A three-helix minibinder against a Caenorhabditis BTB domain-containing protein

The surface this binder covers is largely helical and hydrophobic, with aromatic and aliphatic side chains bordered by loops and a few charges. It belongs to a BTB domain-containing protein from Caenorhabditis, and the sequence shown may be a single domain. All structures and binding effects described here come from computation rather than measurement.

Target: MDEIPIGDVCYEDFALLLSTFYPDPVFPNDRTVEKLLEMGRRFLDPFVIKVTEQLYLISNNSLIENEKMLWLADEYGMSKLLEKCVRRINTVEKAKKLKKSKEYKTLSDATKLKVYERLMNFI

Starting binder, 87 residues: SMADLFVELMAEEWREAMEERGEPPSEEEVRRFARRAKRSVRRGLRKLRRRIAGLSPEQQEQMVFAFYLIVAKQFYEFLQRMRAAAQ

This is the structural model for those sequences.
């Protein structure tokens, strides 16, 4: 059984370590999370994307509006986040807000269909 | 907690990597992995929190999340090496 490679992370080495993994490192917050996801996709690191989804975007550490969140989930293939965002569309008012948003125009057809089917549950 | 969720994600990734090697782990082996990972993650977090206690709460939270991203990157690289060794 292989060893679990969790080494010590020294605060003084923190920024240096990030710069080793990412050419232009940014600390995670609502303004930088999209760049983190793009870096994860660019460097083919799906686990970083999954950690960003589960630990930051889903767990309410983020104040990003649902419309933007849905777009991020669609763009970066974050299926659990996508499901959460669709379920949060639980009133006609929220559906109208999404329909008017700039994010809606660029959603994939598959995601637009999921939104439509969610809306049908309200009659 | 965030640490518990992170360890669950690690255990899921490890299980998938072992399955890809043709060595599917038992549920007990997955639990053993998760316990070891939890101890290591909690130890790293304690060291980090001690060093950043002087930062603002917002900065501390950013540093804690960055810790998880660093560990996630190191862990994924380990899994990739493990997969390559099986080929």
């Amino acid at each position: 059984m292989d060893e679990i490679p969790i080494g010590d992370v020294c605060y003084e080495d923190f920024a240096l370590l990030l710069s080793t993994f990412y050419p232009d490192p940014v600390f995670p917050n609502d303004r930088t999370v999209e760049k983190l996801l793009e870096m994860g996709r660019r460097f083919l690191d799906p686990f970083v994307i999954k950690v960003t989804e589960q630990l930051y975007l889903i767990s309410n550490n983020s104040l990003i509006e649902n419309e933007k969140m849905l777009w991020l989930a669609d763009e970066y293939g974050m299926s659990k986040l996508l499901e959460k965002c669709v379920r949060r569309i639980n009133t006609v008012e929220k559906a109208k807000k999404l329909k008017k948003s700039k994010e809606y125009k660029t959603l994939s057809d598959a995601t637009k269909l999921k939104v439509y089917e969610r809306l049908m549950n309200f009659i | 907690s965030m640490a518990d969720l992170f360890v669950e994600l690690m255990a899921e990734e490890w299980r998938e990597a072992m399955e890809e090697r043709g060595e599917p782990p038992s549920e007990e082996e997955v639990r053993r992995f998760a316990r070891r990972a939890k101890r290591s993650v909690r130890r790293g977090l304690r060291k980090l929190r001690r060093r950043i206690a002087g930062l603002s709460p917002e900065q501390q939270e950013q540093m804690v999340f960055a810790f998880y991203l660093i560990v996630a990157k190191q862990f994924y690289e380990f899994l990739q090496r493990m997969r390559a060794a099986a080929q």

At the start, binder helix 1 lies along target Phe47, Lys50, Val51, Gln54 and Leu55. Helix 2 meets the target's N-terminal stretch, and helix 3 spans the surface from target Phe14 and Phe27 to Phe47 and Tyr56. Each design makes substitutions in the incumbent, the best binder so far, and is compared with it.

1. M2Q, S40G and Q59R. In helix 1, Met2 rests on target Leu55; in helix 2, Ser40 rests on target Ile6; in helix 3, Gln59 has no steady partner. Predicted binding is enhanced, and this design becomes the incumbent. Gln2 keeps the Leu55 contact, while Gly40 and Arg59 only graze target Gly7 and Phe27, respectively. Binder Val71 and Gln74 lose their packing, and Lys73 loses its salt bridge to target Asp45. The contacts do not explain the gain.

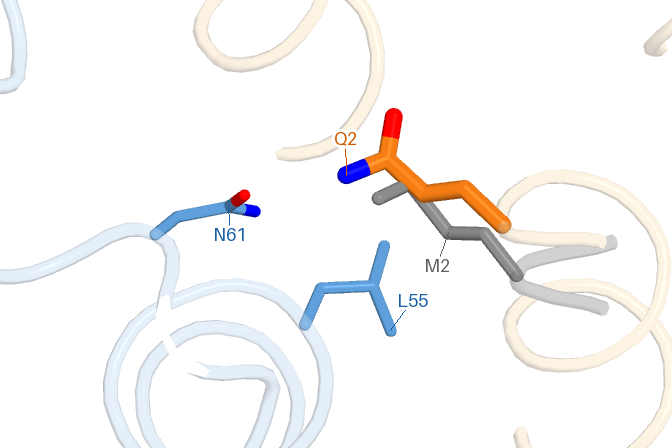
M2Q beside target Leu55 and Asn61, with the old side chain gray, the new one orange and target residues blue. Here and below, any dashes link polar atoms that lie close in one sampled model; the discussion ignores those that don't recur across predictions.

2. R36I and F75L. Arg36 in helix 2 lies against target Ile4, and Phe75 in helix 3 against target Phe47. The pair seems to hurt predicted binding, and the incumbent stays. The model finds no reliable placement for the binder. Leucine may be a poor replacement for a ring meeting another ring, though R36I could equally be responsible.

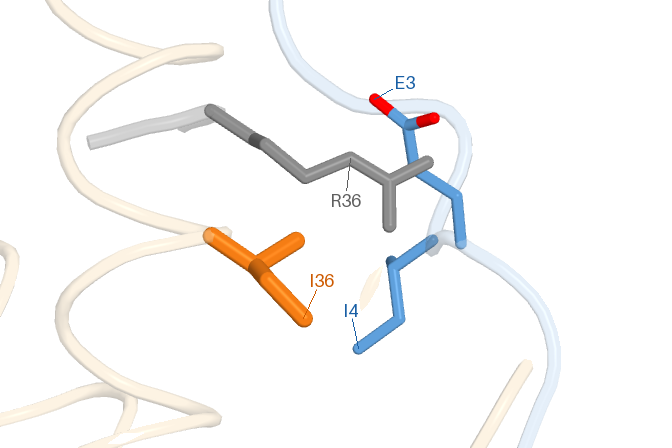
R36I near target Glu3 and Ile4.

3. G44L, A66W and K73R. Gly44 in helix 2 has no steady partner; in helix 3, Ala66 brushes target Pro28 and Lys73 brushes target Asp45 and Val48. In the model, this variant may well bind less tightly than the incumbent, and it is set aside. Yet Leu44 reaches target Ile6, Trp66 covers target Leu18, Val26, Phe27 and Pro28 and hydrogen-bonds to the Val26 backbone, and Arg73 meets target Phe21 and pairs with Asp45. These gains leave the decline unexplained, although the added bulk may strain the fit.

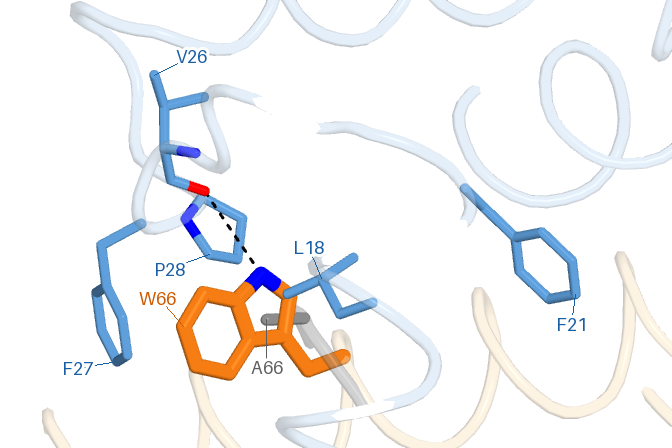
A66W among target Leu18, Phe21, Val26, Phe27 and Pro28.

4. L9K, L69Y and Q74K. Leu9 in helix 1 nestles among target Phe47, Lys50, Val51 and Gln54. In helix 3, Leu69 touches target Leu36, and Gln74 is free of steady contact. Modelled with the target, the variant is seemingly a far weaker binder and is dropped. No dependable complex emerges. Lys9 would put a charge on a hydrophobic patch beside target Lys50, and Tyr69 might bury an unpaired hydroxyl; either could be costly.

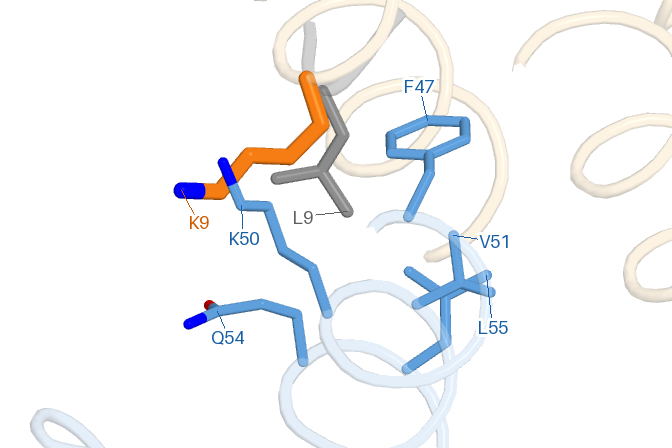
L9K, laid onto the incumbent's pose, with target Phe47, Lys50, Val51, Gln54 and Leu55.

5. L69W and F78S, both in helix 3. Leu69 contacts target Leu36, and Phe78 contacts target Pro5. Predicted binding is greatly enhanced, and this design is the new incumbent. Trp69 spreads across target Leu36, Met39, Phe43 and Val48 and hydrogen-bonds to Thr52, while Ser78 merely skims target Ile4. Elsewhere, binder Gln2 gains a hydrogen bond to the backbone of target Leu55, Ala72 reaches target Val48, and Lys73 reaches target Phe43. The indole plausibly fills a hydrophobic pocket while satisfying its NH, though its effect cannot be separated from that of F78S.

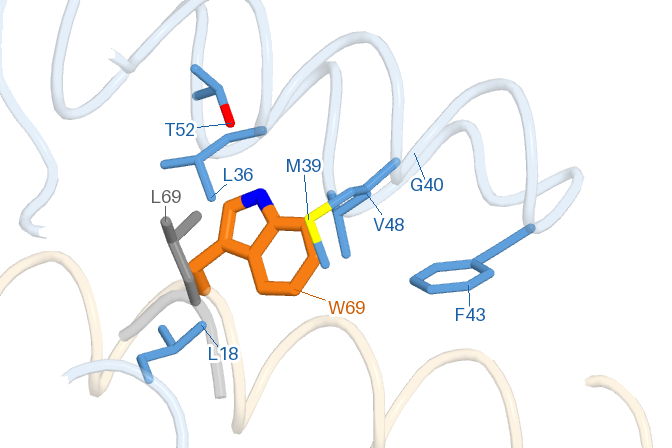
L69W among target Leu18, Leu36, Met39, Gly40, Phe43, Val48 and Thr52.

6. M63Y and F65M, both in helix 3. Met63 leans on target Phe27, and Phe65 sits among target Pro28, Leu36, Val51, Thr52, Leu55 and Tyr56. The pair seems to hurt predicted binding badly and is not kept. Tyr63 adds target Phe14, but Met65 holds only Pro28, Leu55 and Tyr56. Binder Trp69, Ala72 and Lys73 also lose target Met39, Val48 and Phe43, respectively. A slender chain in place of the ring may leave helix 3 less well seated.

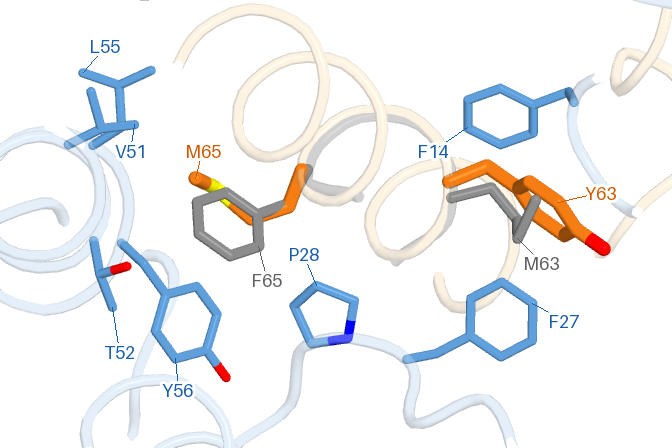
F65M and M63Y with target Phe14, Phe27, Pro28, Val51, Thr52, Leu55 and Tyr56.

7. L5M and Q62K. Leu5 in helix 1 lies on target Gln54 and Leu55, and Gln62 in helix 3 on target Phe27 and Pro28. This variant is predicted to bind far less tightly than the incumbent, which stays. Its position on the target is uncertain, so no new contacts can be read. Both replacements are flexible and may fit less snugly, but the cause is unresolved.

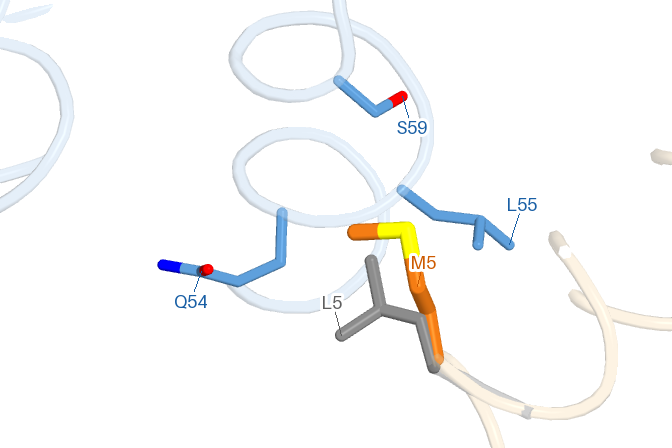
L5M beside target Gln54, Leu55 and Ser59.

8. Q62E, I70H and A72S, all in helix 3. Gln62 touches target Phe27 and Pro28, Ile70 target Phe14, and Ala72 target Phe47, Val48 and Val51. The modelled variant is seemingly a weaker binder and is discarded. Glu62 trades Phe27 for target Asn29, His70 trades Phe14 for target Leu17, and Ser72 loses Val48. Each substitution brings more polarity to a hydrophobic surface, which probably outweighs a new salt bridge between binder Arg43 and target Asp8.

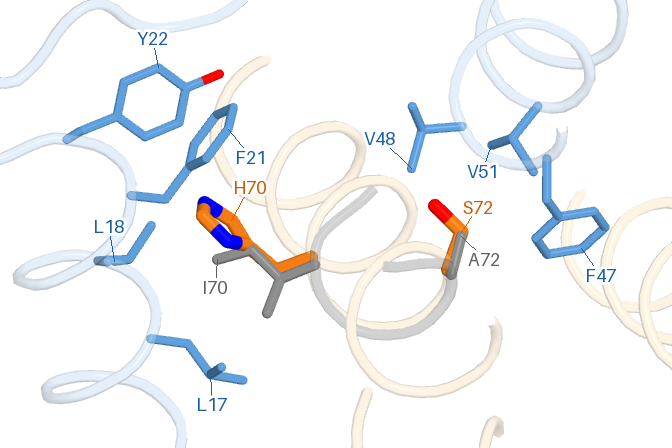
I70H and A72S with target Leu17, Leu18, Phe21, Tyr22, Phe47, Val48 and Val51.

9. Q62R and K73R, both in helix 3. Gln62 rests on target Phe27 and Pro28, and Lys73 on target Phe43. Predicted binding is roughly preserved, and the incumbent is retained. Arg62 keeps Phe27 and exchanges Pro28 for target Asn29 and Tyr56; Arg73 keeps Phe43 and forms a salt bridge with target Asp45. That bridge, also seen in design 3, again accompanies no gain, perhaps because pairing the charges only repays the cost of removing their water.

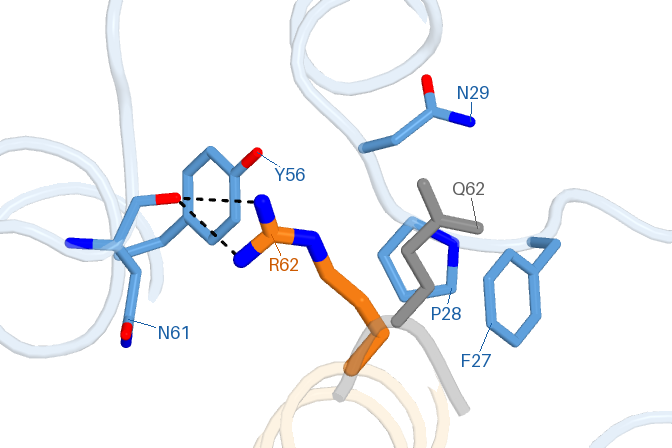
Q62R with target Phe27, Pro28, Asn29, Tyr56 and Asn61.

10. R21H, R59V and M63L. Arg21 in helix 1 has no steady partner, while Arg59 and Met63 in helix 3 both now lie against target Phe27. The set seems about neutral for predicted binding and is not adopted. His21 and Val59 make no lasting contact, and Leu63 just reaches target Phe14. Binder Met10 and Trp14 also part from target Ile6 and Met1, respectively. These contacts appear peripheral, since losing them costs little.

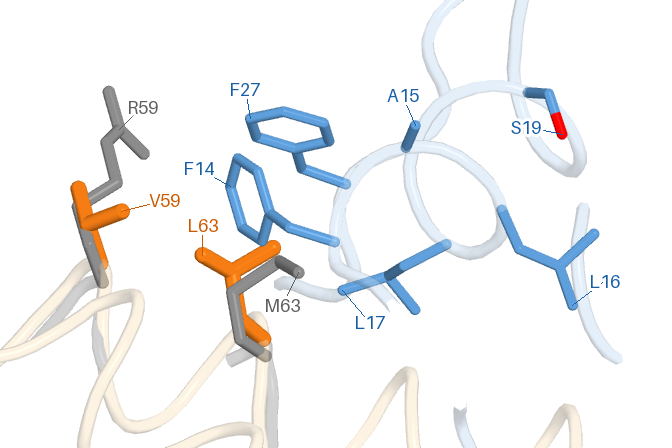
M63L and R59V with target Phe14, Ala15, Leu16, Leu17, Ser19 and Phe27.

11. W14E, A37L and F65E. Trp14 in helix 1 touches target Met1, Ala37 in helix 2 grazes target Ile6, and Phe65 occupies its pocket between target Pro28 and Tyr56. By the prediction, this variant may well bind far less tightly, and the incumbent stands. No trustworthy complex is obtained. A carboxylate in the largely nonpolar pocket at binder position 65 is the likeliest cause, although the other changes may disturb the binder's own fold.

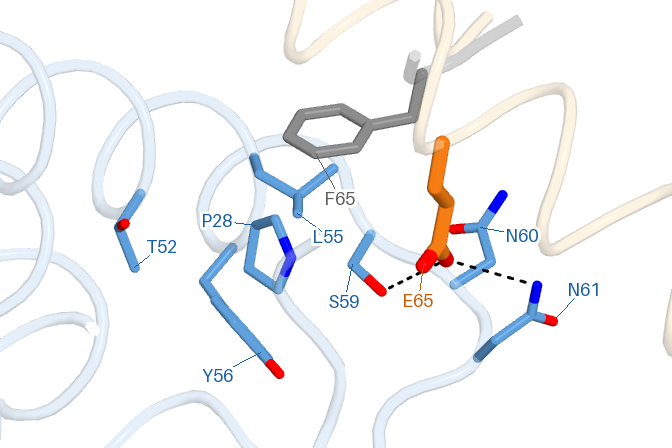
F65E with target Pro28, Thr52, Leu55, Tyr56, Ser59, Asn60 and Asn61.

12. R36Q, K73A and Y76Q. Arg36 in helix 2 now only brushes target Ile4. In helix 3, Lys73 lies on target Phe43, and Tyr76 covers target Asp45, Pro46 and Phe47. In the modelled complex, the variant is seemingly a much weaker binder and is not carried forward. Gln36 skims the target's N-terminal stretch, Ala73 loses Phe43, Gln76 loses Pro46, and binder Leu9 slips from target Val51. Removing the lysine's hydrocarbon stem and the tyrosine's ring probably uncovers this end of the site.

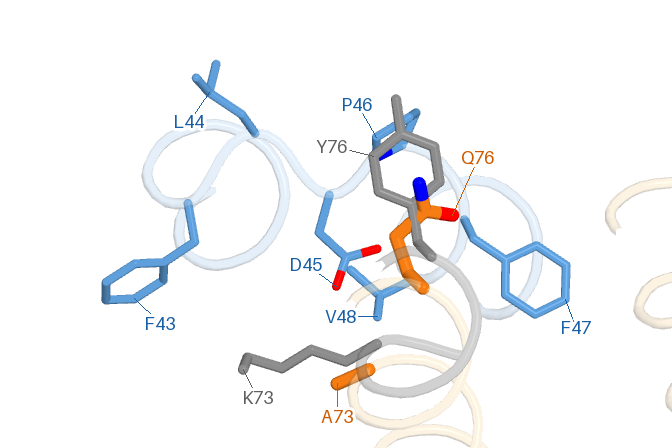
Y76Q and K73A with target Phe43, Leu44, Asp45, Pro46, Phe47 and Val48.

13. Q62L and W69A, both in helix 3. Gln62 meets target Phe27 and Pro28; Trp69 meets target Leu36, Met39, Phe43 and Val48 and hydrogen-bonds to Thr52. Predicted binding is sharply diminished, and the incumbent stays. The binder no longer settles convincingly on the target. Alanine would vacate the pocket and forfeit the hydrogen bond, which fits the reading of design 5, although Q62L may contribute.

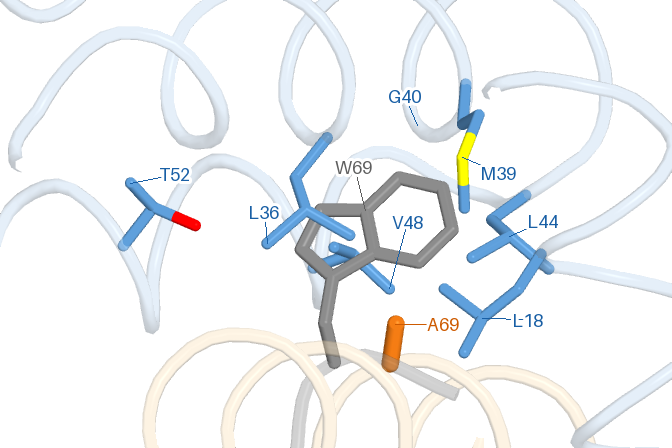
W69A among target Leu18, Leu36, Met39, Gly40, Leu44, Val48 and Thr52.

14. V41I, R43L and K47Q, all in helix 2. Val41 and Lys47 have no steady target partners, and Arg43 grazes target Gly7. Together they seem to hurt predicted binding and are left behind. None of the new residues holds a contact, and binder Phe75 loses target Ile4. Direct contacts explain little; removing positive charge near the target's acidic N-terminal stretch may play a part.

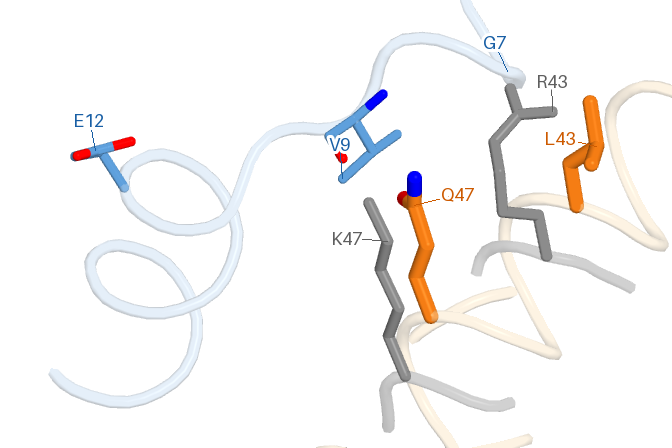
K47Q and R43L near target Gly7, Val9 and Glu12.

15. R21E, I70V and F75P. Arg21 in helix 1 is without a steady partner; in helix 3, Ile70 touches target Phe14, and Phe75 touches target Ile4 and Phe47. This variant is expected to bind far less tightly than the incumbent and is dropped. Its placement is unreliable. Proline both removes the aromatic ring and interrupts helical hydrogen bonding, making it the leading suspect, while the shorter Val70 may fall short of Phe14.

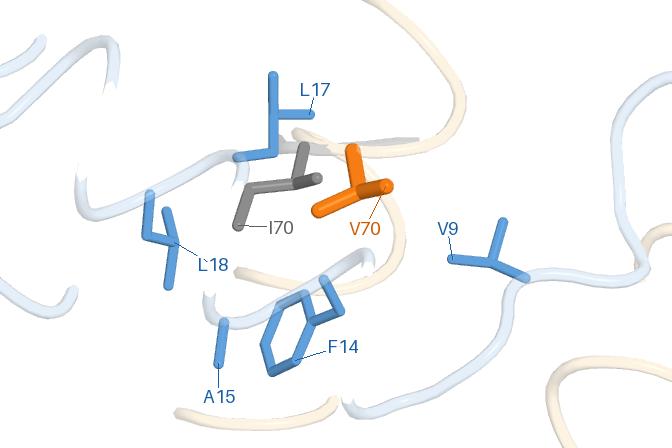
I70V with target Val9, Phe14, Ala15, Leu17 and Leu18.

16. E13V, Q62K and F65L. Glu13 in helix 1 lies on target Phe47 and forms a salt bridge with Lys50. Gln62 touches target Phe27 and Pro28, and Phe65 fills the adjoining pocket. The modelled variant is seemingly a far weaker binder, so the incumbent remains. No credible arrangement is found. Valine cannot make the salt bridge, and leucine may underfill the pocket, as methionine appeared to. Q62K, shared with design 7, is also under suspicion.

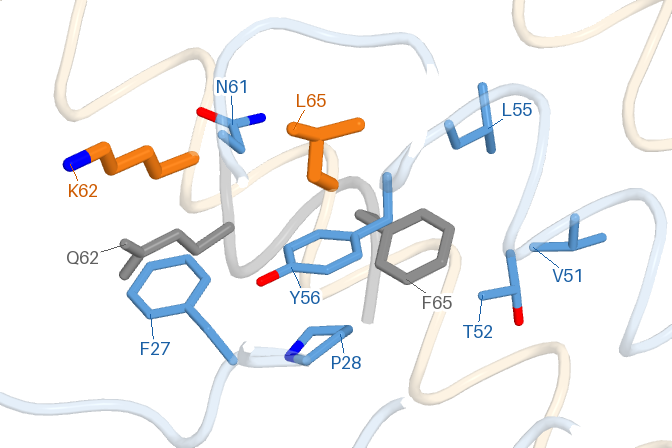
F65L and Q62K with target Phe27, Pro28, Val51, Thr52, Leu55, Tyr56 and Asn61.

17. L9V, A37I and F75Y. Leu9 in helix 1 contacts target Phe47, Lys50, Val51 and Gln54, Ala37 in helix 2 skims target Ile6, and Phe75 in helix 3 contacts target Ile4 and Phe47. Predicted binding is greatly diminished, and the design is set aside. The model cannot place the binder with assurance. Valine has less reach than leucine, and both it and isoleucine favor helices less than the residues replaced. Tyr75 keeps a ring but adds a hydroxyl that may not fit.

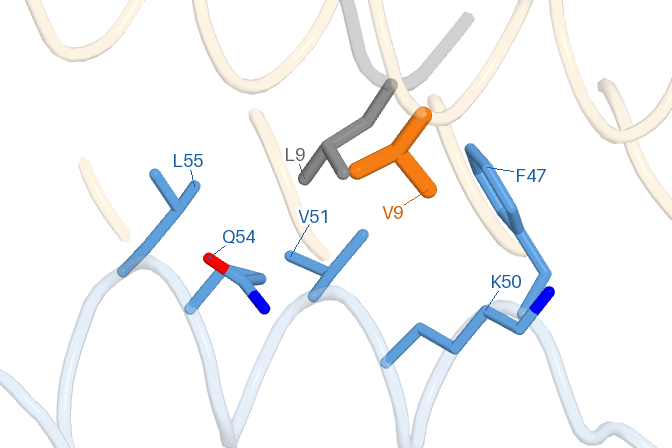
L9V with target Phe47, Lys50, Val51, Gln54 and Leu55.

18. W14F, R36W and Q62W. Trp14 in helix 1 rests on target Met1, Arg36 in helix 2 brushes target Ile4, and Gln62 in helix 3 rests on target Phe27 and Pro28. The combination seems to hurt predicted binding severely and is not kept. Phe14 of the binder retains Met1, and Trp36 covers target Ile4 and Ile6, but Trp62 loses Phe27. Binder Trp69 also loses its hydrogen bond to target Thr52, and Ala72 leaves target Val48. Bulk at the rim may shift helix 3 out of its best position.

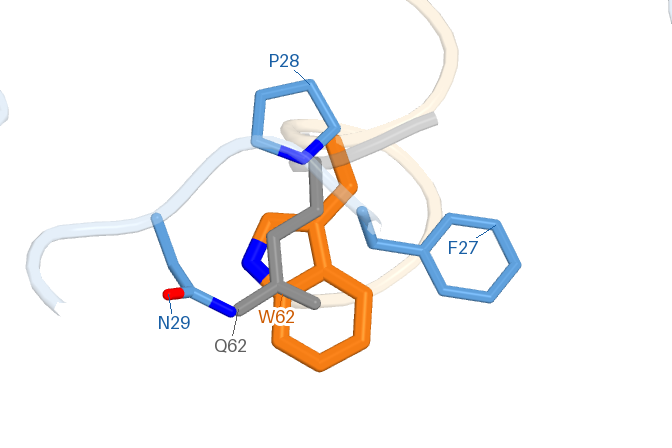
Q62W beside target Phe27, Pro28 and Asn29.

19. L9I, R43K and G44N. Leu9 in helix 1 sits among target Phe47, Lys50, Val51 and Gln54; in helix 2, Arg43 grazes target Gly7 and Gly44 has no steady partner. In the model, this variant may well bind far less tightly, and the incumbent holds. No well-defined complex results. Isoleucine matches leucine in size but branches closer to the backbone, so shape may matter here, though Asn44 could also crowd a site where glycine fits.

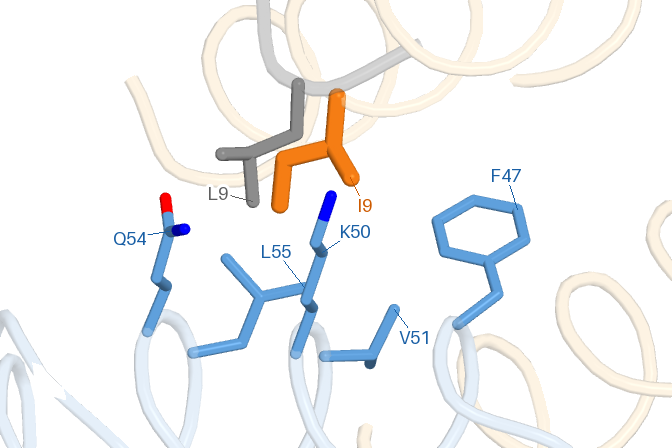
L9I with target Phe47, Lys50, Val51, Gln54 and Leu55.

The best design overall is design 5, which carries M2Q, S40G, Q59R, L69W and F78S. It is predicted to bind far better than the starting binder, and its interface is modelled with confidence.

Final binder: SQADLFVELMAEEWREAMEERGEPPSEEEVRRFARRAKRGVRRGLRKLRRRIAGLSPERQEQMVFAFYWIVAKQFYESLQRMRAAAQ

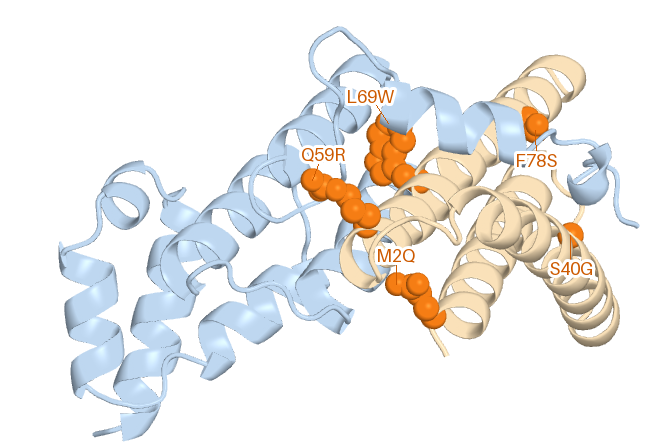
The final complex, with the target pale blue, the binder pale orange and side chains that differ from the start shown as orange spheres.

Since every design combines substitutions, the preferences of single positions remain inferences. The predictions favor an interface built on aromatic side chains in binder helix 3. Position 69 is best served by tryptophan, which reaches target Leu36, Met39, Phe43 and Val48 and hydrogen-bonds to Thr52. Position 65 favors phenylalanine in the pocket bounded by target Pro28, Val51, Leu55 and Tyr56. Binder Phe75 and Tyr76 cover target Phe47 and its neighbors, supported by a small nonpolar residue at 72, isoleucine at 70, and a long side chain at 73 lying on target Phe43.

In helix 1, the predictions favor keeping Leu5 and Leu9 against the target helix that bears Val51 and Leu55, with Glu13 paired to target Lys50. Binder positions 21, 59 and 63 appear to allow some change, and position 62 seems to accept glutamine or arginine. The predictions disfavor charged or polar groups on the hydrophobic center, smaller residues at 65 and 69, beta-branched residues at 9, proline in helix 3, and bulk added at the rim merely to gain contacts.